Q: The target is a KOW domain-containing protein from Myxococcia, with this sequence: MLTYTPSEKERLLSLCPFQIGERVKFKSGHDLAGKQGTITRIRPSHLIRDKLLIAVDVDDVEDDFENFGYAEHLDRIESKQPPVQTT

The starting binder is a nanobody, numbered sequentially along its chain: QVQLVESGGGLVRPGGSLRLSCAASGSTSGIFYMGWYRQAPGKQRELVARIFSDGGINYADSVKGRFTISRDNAKNAVYLQMNSLKPEDTAVYYCNAQHMGPKTLSYWGQGTQVTVSS

Computed backbone of the complex, before any changes:
Amino acid sequence: MLTYTPSEKERLLSLCPFQIGERVKFKSGHDLAGKQGTITRIRPSHLIRDKLLIAVDVDDVEDDFENFGYAEHLDRIESKQPPVQTT
Amino acid sequence: QVQLVESGGGLVRPGGSLRLSCAASGSTSGIFYMGWYRQAPGKQRELVARIFSDGGINYADSVKGRFTISRDNAKNAVYLQMNSLKPEDTAVYYCNAQHMGPKTLSYWGQGTQVTVSS
Repeated sequence: MLTYTPSEKERLLSLCPFQIGERVKFKSGHDLAGKQGTITRIRPSHLIRDKLLIAVDVDDVEDDFENFGYAEHLDRIESKQPPVQTT
Repeated sequence: QVQLVESGGGLVRPGGSLRLSCAASGSTSGIFYMGWYRQAPGKQRELVARIFSDGGINYADSVKGRFTISRDNAKNAVYLQMNSLKPEDTAVYYCNAQHMGPKTLSYWGQGTQVTVSS
């Protein structure tokens, strides 16, 4: 099981292409491919050196358990467009 | 590849206990979590409990306080201690492991029947 110093954690987190609260979609090669969700947590991987585990709250799943991926498993999806007042 | 072998199911009276075992073999170093799902006739399969390789644990609300998941790292095994069993716990229980690598892979045991009845 891999562990990291506080300084290593800070460096890894600064390199993450994603932020907590972002909307993402799982890519092919992940069990949840095609599912969308919101990032809730990001932490260094205890399994693969220098990778970040990204926790996602997946839409429309009956249980509320977190699901995880690495950055290569995820695509950022466009945020909801600003509301437009119809005329 | 990962192979999962389950044991410990059976018939028990309400209020009784059972202990399920699941041993993993093969390429086990990449396992992210191991756990148990269950499926009763006519119902969707549901997560019961899972234990992550860093020691984190999740329980379904319906089993909290009655079931305990544990791991023996030397044996690559997980256990589900099921206490205060109720008829609604009757189901086929499946061991599950998720491998987290460049692709995620899920592995399933064949299932073991747990029946809780008078």

All structures and binding effects here are computed predictions, not measurements.

What does the binder mutation Q98K do, in CDR3?

A: It ranks higher than the starting design. Q98 hydrogen-bonds to the target's D31, whereas lysine packs against that aspartate and forms a salt bridge, so pairing opposite charges likely explains the gain. Binder M100 also picks up target L53 and G69, though binder G101 loses a backbone hydrogen bond to target H73. This variant becomes the template for further mutations.

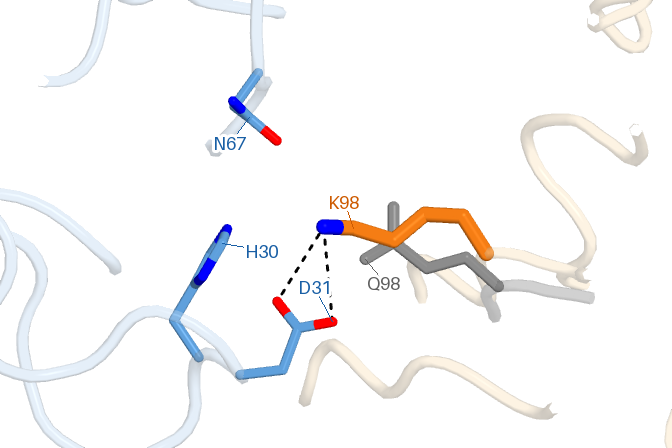
Q98K beside target H30, D31 and N67, with the old side chain gray, the new one orange and target residues blue. Throughout, dashed lines are the polar contacts of just the one model drawn; the text follows the consensus of the predictions, so the two can differ.

Q: What about F32L in CDR1 with G101M in CDR3?

A: The pair ranks higher and becomes the template. Leucine keeps the phenylalanine's hydrophobic contacts with target L47, L53 and F68, giving up H46. Methionine packs against target L47 and I48, where glycine only grazed the surface, and binder P102 gains target I48 and Y70. Fuller nonpolar packing may help, but neither mutation can be credited alone.

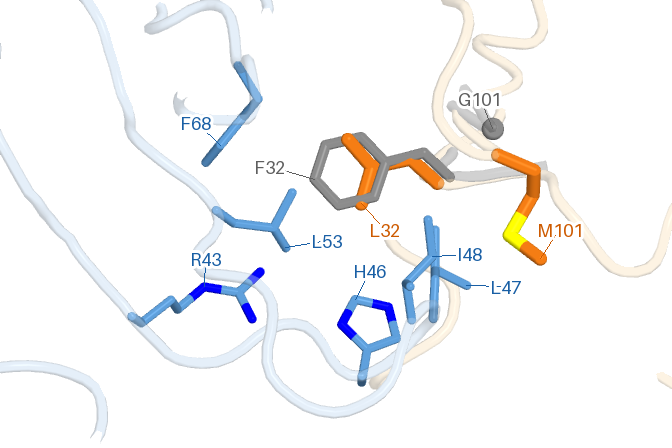
F32L and G101M with target R43, H46, L47, I48, L53 and F68.

Q: How does S29Y in CDR1 fare with T104N in CDR3?

A: This variant ranks far lower. Serine brushed target L47, and tyrosine finds no lasting contact. T104 packed against target H30 and hydrogen-bonded to D31; asparagine bonds to H30 and the backbones of D31 and F68, and also touches H73. Meanwhile binder P102 loses its hold on target I48, Y70 and H73, suggesting that the loop is displaced.

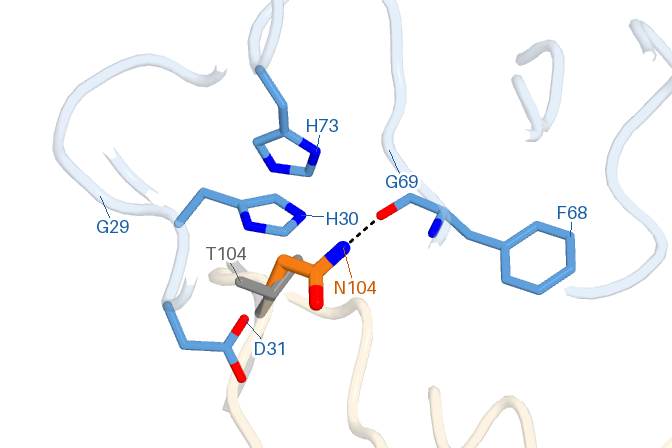
T104N among target G29, H30, D31, F68, G69 and H73.

Q: And N58Y in CDR2 with M101L?

A: Together they rank lower than the template. N58 rested against target F65, but tyrosine has no stable partner. Leucine at 101 keeps target I48 and lets go of L47. Either loss might outweigh the new backbone hydrogen bond from binder M100 to target Y70.

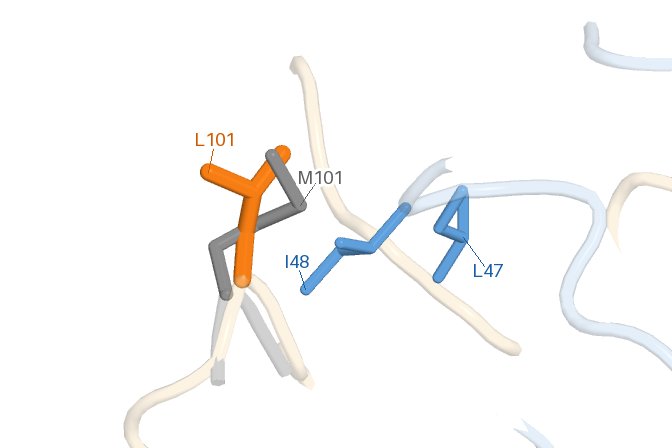
M101L beside target L47 and I48.

Q: What happens with T104K alone?

A: It ranks far lower. Threonine fitted against target H30 and hydrogen-bonded to D31, while the lysine variant yields no reliable binding pose. The long, charged side chain probably cannot fit here, even with an aspartate nearby.

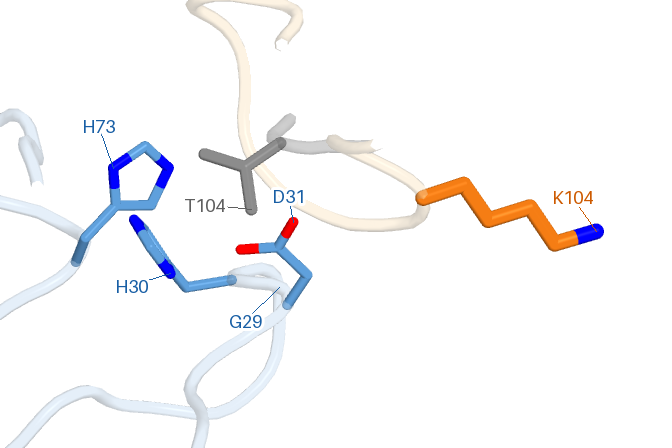
The T104K variant laid onto the earlier design's pose, with target G29, H30, D31 and H73.

Q: Suppose M101G restores the glycine, alongside T104V?

A: That combination ranks higher. Valine has threonine's branched shape without the hydroxyl. It packs against target H30 and H73, while its backbone hydrogen-bonds to the backbones of G29 and D31. Glycine gives up the methionine's packing, and binder P102 loses target I48 and Y70, but binder M100 gains target L47 and binder K103 gains target G29. The loop may sit better overall, though the two effects cannot be separated. The template now carries F32L, Q98K and T104V.

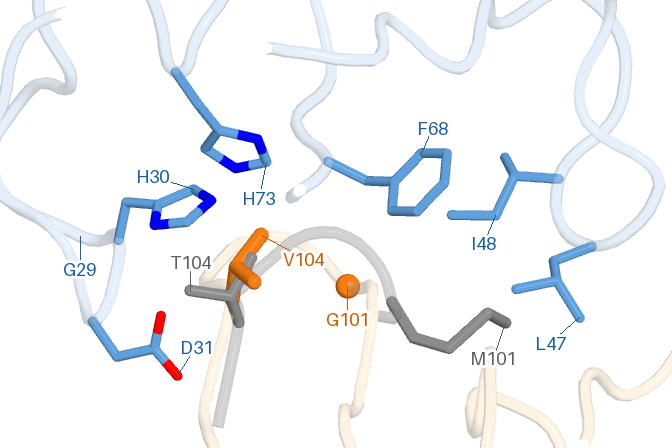
T104V and M101G with target G29, H30, D31, L47, I48, F68 and H73.

Q: What comes of G30F in CDR1 with D54L in CDR2?

A: The ranking is about level, so the template stays. Glycine only skimmed target L47, whereas phenylalanine packs against I48. Leucine at 54 keeps target H46 and trades the aspartate's salt bridge with R43 for contact with M1. Binder Y33 also reaches target F68. The salt bridge may be dispensable, or the new packing may offset its loss.

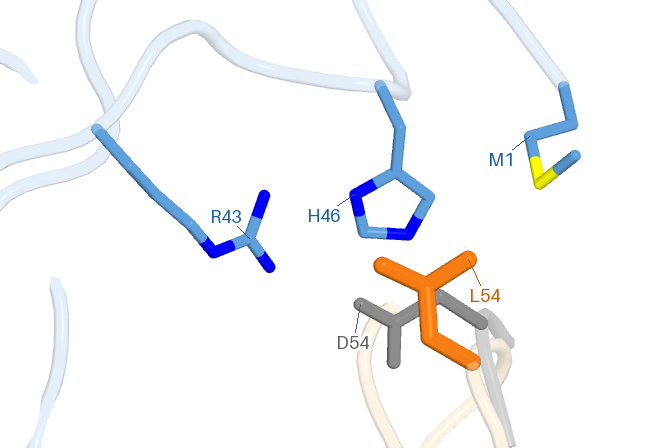
D54L near target M1, R43 and H46.

Q: What if G30F is paired with S29E?

A: This too ranks alongside the template. Glutamate, like serine, hardly meets target L47 and finds no charged partner. Phenylalanine again reaches target I48, with no evident benefit.

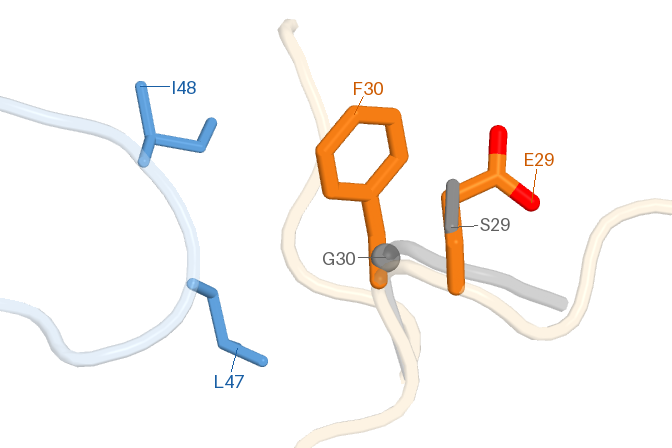
G30F and S29E beside target L47 and I48.

Q: How about reverting position 32 with L32F and adding K98N?

A: The variant ranks lower. Phenylalanine regains target H46 and keeps the leucine's other partners, while binder M100 swaps target L47 for L53. The short, neutral asparagine scarcely reaches target D31, so the salt bridge disappears. That loss is a plausible cause, consistent with Q98K, though L32F may contribute.

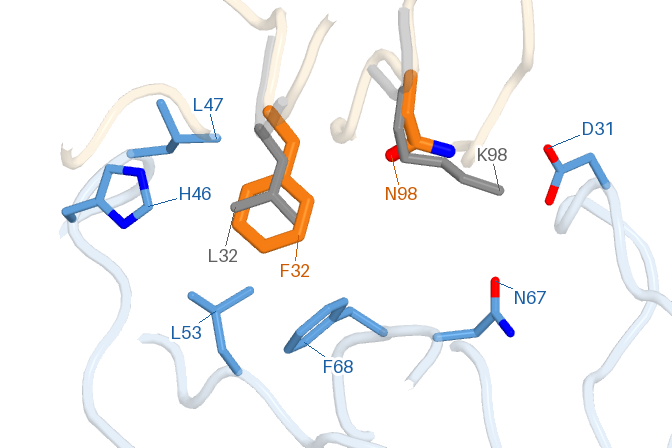
L32F and K98N with target D31, H46, L47, L53, N67 and F68.

Q: And D54L with K103L in CDR3?

A: There is little change in rank. L54 again exchanges the salt bridge to target R43 for packing against M1. Leucine at 103 leans on target G29 just as lysine did, so that contact apparently needs no positive charge. Neither mutation is kept.

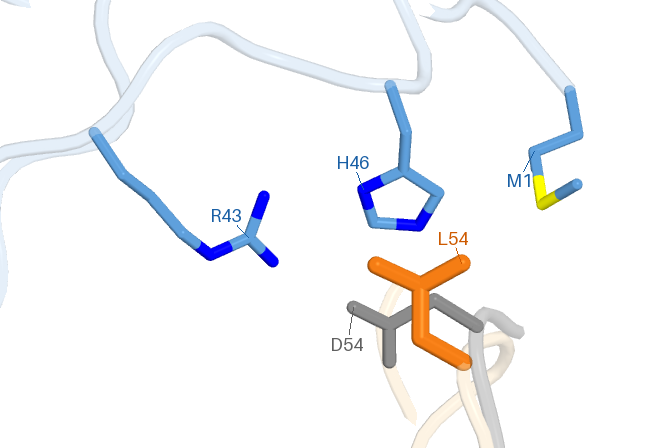
D54L with target M1, R43 and H46.

Q: Where does N58D with V104Q land?

A: It ranks far below the template. Aspartate retains the asparagine's contact with target F65. Glutamine preserves the valine's backbone bonds and packing, adding contact with target Y70 and a hydrogen bond to H73. These contacts do not explain the drop. Possible costs are burying a larger polar group at 104, or placing a negative charge near the target's acidic stretch around F65.

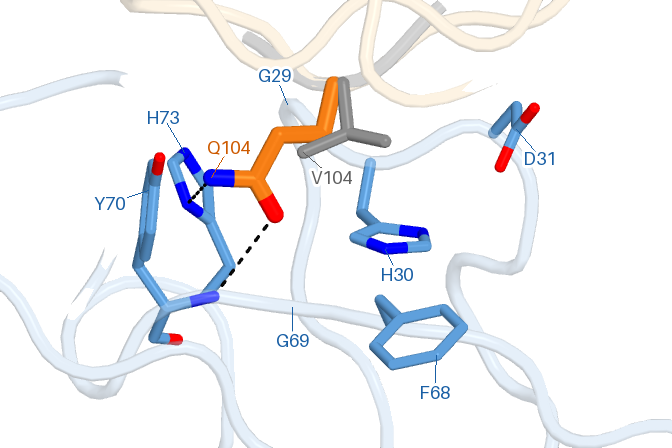
V104Q among target G29, H30, D31, F68, G69, Y70 and H73.

Q: What does G101K do by itself?

A: It ranks much lower. Glycine lay lightly against target I48, Y70 and H73, and with lysine no dependable pose emerges. Since an earlier template accommodated methionine here, size alone seems an unlikely cause; a charge beside this largely nonpolar patch may be the problem.

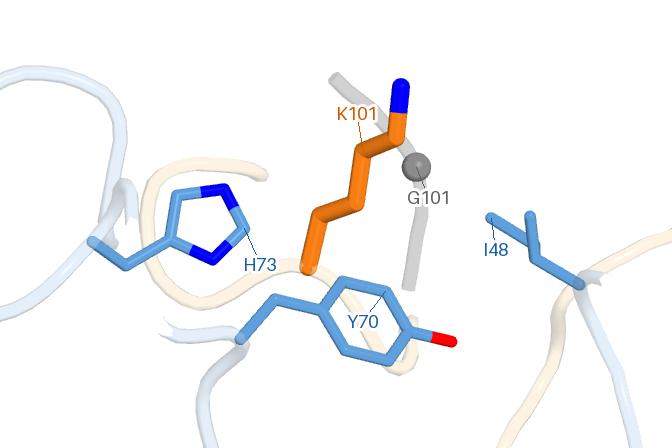
The G101K variant laid onto the earlier design's pose, with target I48, Y70 and H73.

Q: What about S29T with S106T in CDR3?

A: The rank is essentially unchanged. Position 29 still only brushes target L47. Threonine at 106 retains a hydroxyl and reproduces the serine's backbone and side-chain hydrogen bonds to target D31, so the swap appears conservative. Binder D54 also touches target M1. The template stands.

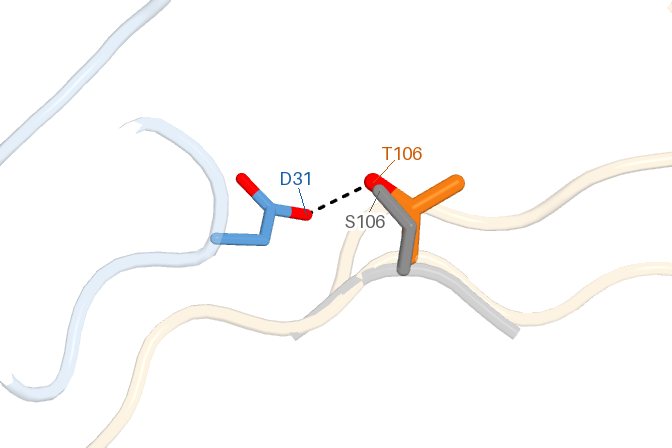
S106T beside target D31.

Q: And G30F on its own?

A: It ranks about even with the template and is not kept. The ring packs against target I48, which glycine did not reach, and binder D54 touches target M1, yet the added contact brings no clear predicted gain. This also suggests that D54L and S29E were each roughly neutral when paired with it.

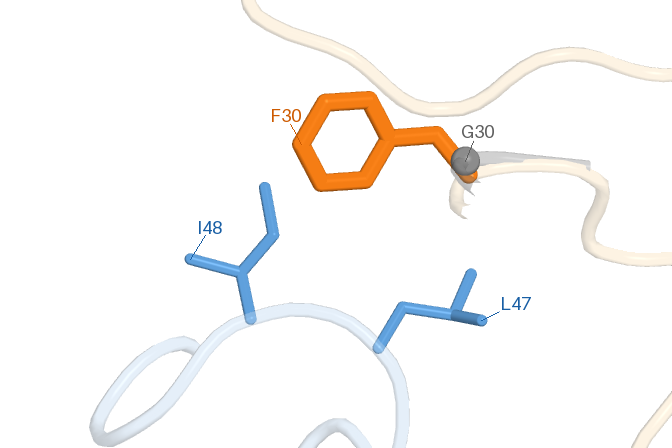
G30F next to target L47 and I48.

Q: How does V104Q do when its partner is N58V?

A: The result ranks far lower. Valine at 58 still packs against target F65. Glutamine keeps the contacts of V104 and adds hydrogen bonds to target H73 and the Y70 backbone, while binder L105 gains target D31. Again the contacts offer no explanation. V104Q is common to both large drops, making it the likelier cause, although position 58 changes each time too.

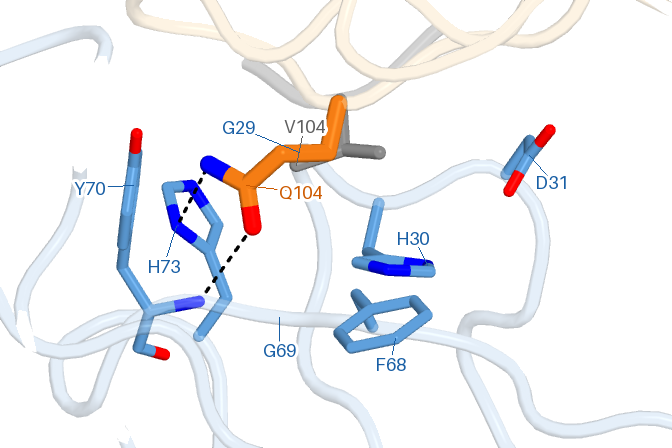
V104Q with target G29, H30, D31, F68, G69, Y70 and H73.

Q: What follows from N58M with M100L in CDR3?

A: A much lower rank. Methionine at 58 leaves target F65 and only grazes D64. M100 stretched across target L47, F68, G69 and Y70, but leucine holds only Y70. The shorter, branched side chain seems unable to span that surface, though the lost F65 contact may share the blame.

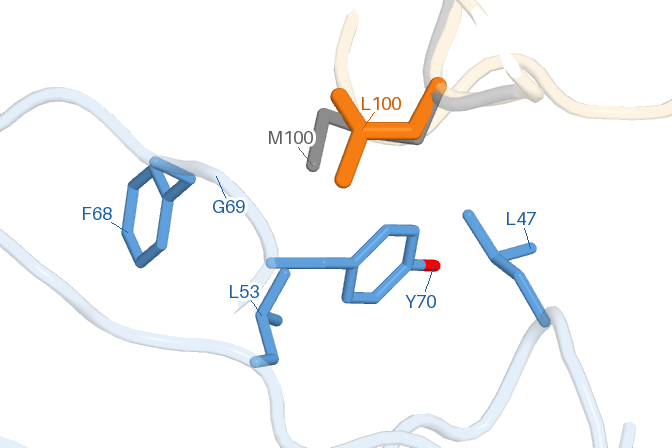
M100L with target L47, L53, F68, G69 and Y70.

Q: And G101A with K103E?

A: These rank lower than the template. Alanine brushes only target I48, where glycine also brushed Y70 and H73, and glutamate keeps the lysine's contact with target G29. Such small contact changes leave the cause unclear. Alanine might restrict the loop, or glutamate might be repelled by target D31.

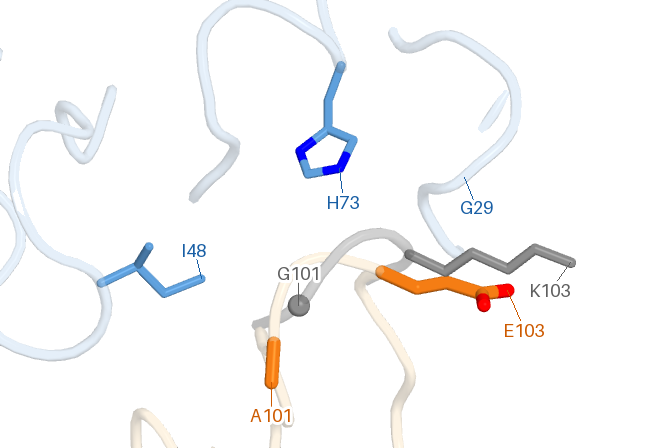
K103E and G101A near target G29, I48 and H73.

Q: Which design is best overall?

A: The template carrying F32L, Q98K and T104V, which ranks far higher than the starting design and has a confidently predicted interface. Its sequence is: QVQLVESGGGLVRPGGSLRLSCAASGSTSGILYMGWYRQAPGKQRELVARIFSDGGINYADSVKGRFTISRDNAKNAVYLQMNSLKPEDTAVYYCNAKHMGPKVLSYWGQGTQVTVSS

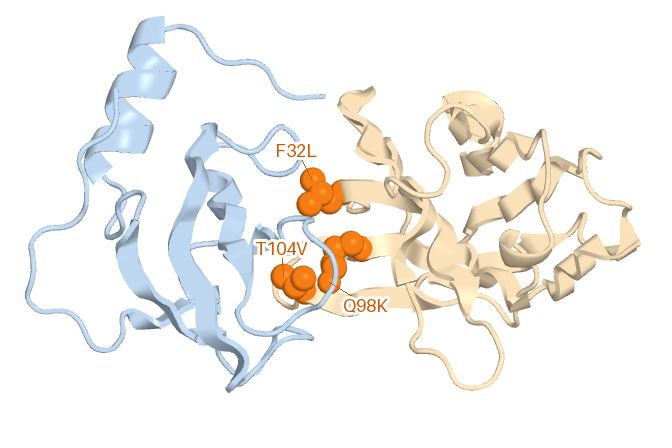
The whole final complex, with the target pale blue, the binder pale orange and side chains that differ from the start as orange spheres.

Q: What does this target want from a binder?

A: The predictions favor a CDR3 that fits closely around target G29, H30 and D31. That means a positive side chain at binder position 98 to pair with D31, a small hydroxyl-bearing residue at 106 to hydrogen-bond to it, and a compact, branched residue at 104, with valine in the top design. They also favor hydrophobic cover for target L47, L53, F68 and Y70, shared between leucine at 32, phenylalanine at 52 and a long, flexible methionine at 100.

Binder P102 hydrogen-bonds through its backbone to target H73, R50 bonds to the backbone of target E66, S53 bonds to target H46, and the binder's own L47 packs against target F65, but their importance is untested. Asparagine is the safest choice at 58, also against F65, since every replacement appears in a lower-ranking pair. Binder positions 29, 30 and 54 look tolerant, and 103 accepts leucine.

The predictions argue against lysine at 101 or 104 and, less directly, against asparagine or glutamine at 104, a short neutral residue at 98 and leucine at 100. Extra contacts alone do not promise stronger predicted binding; shape and charge appear to matter more.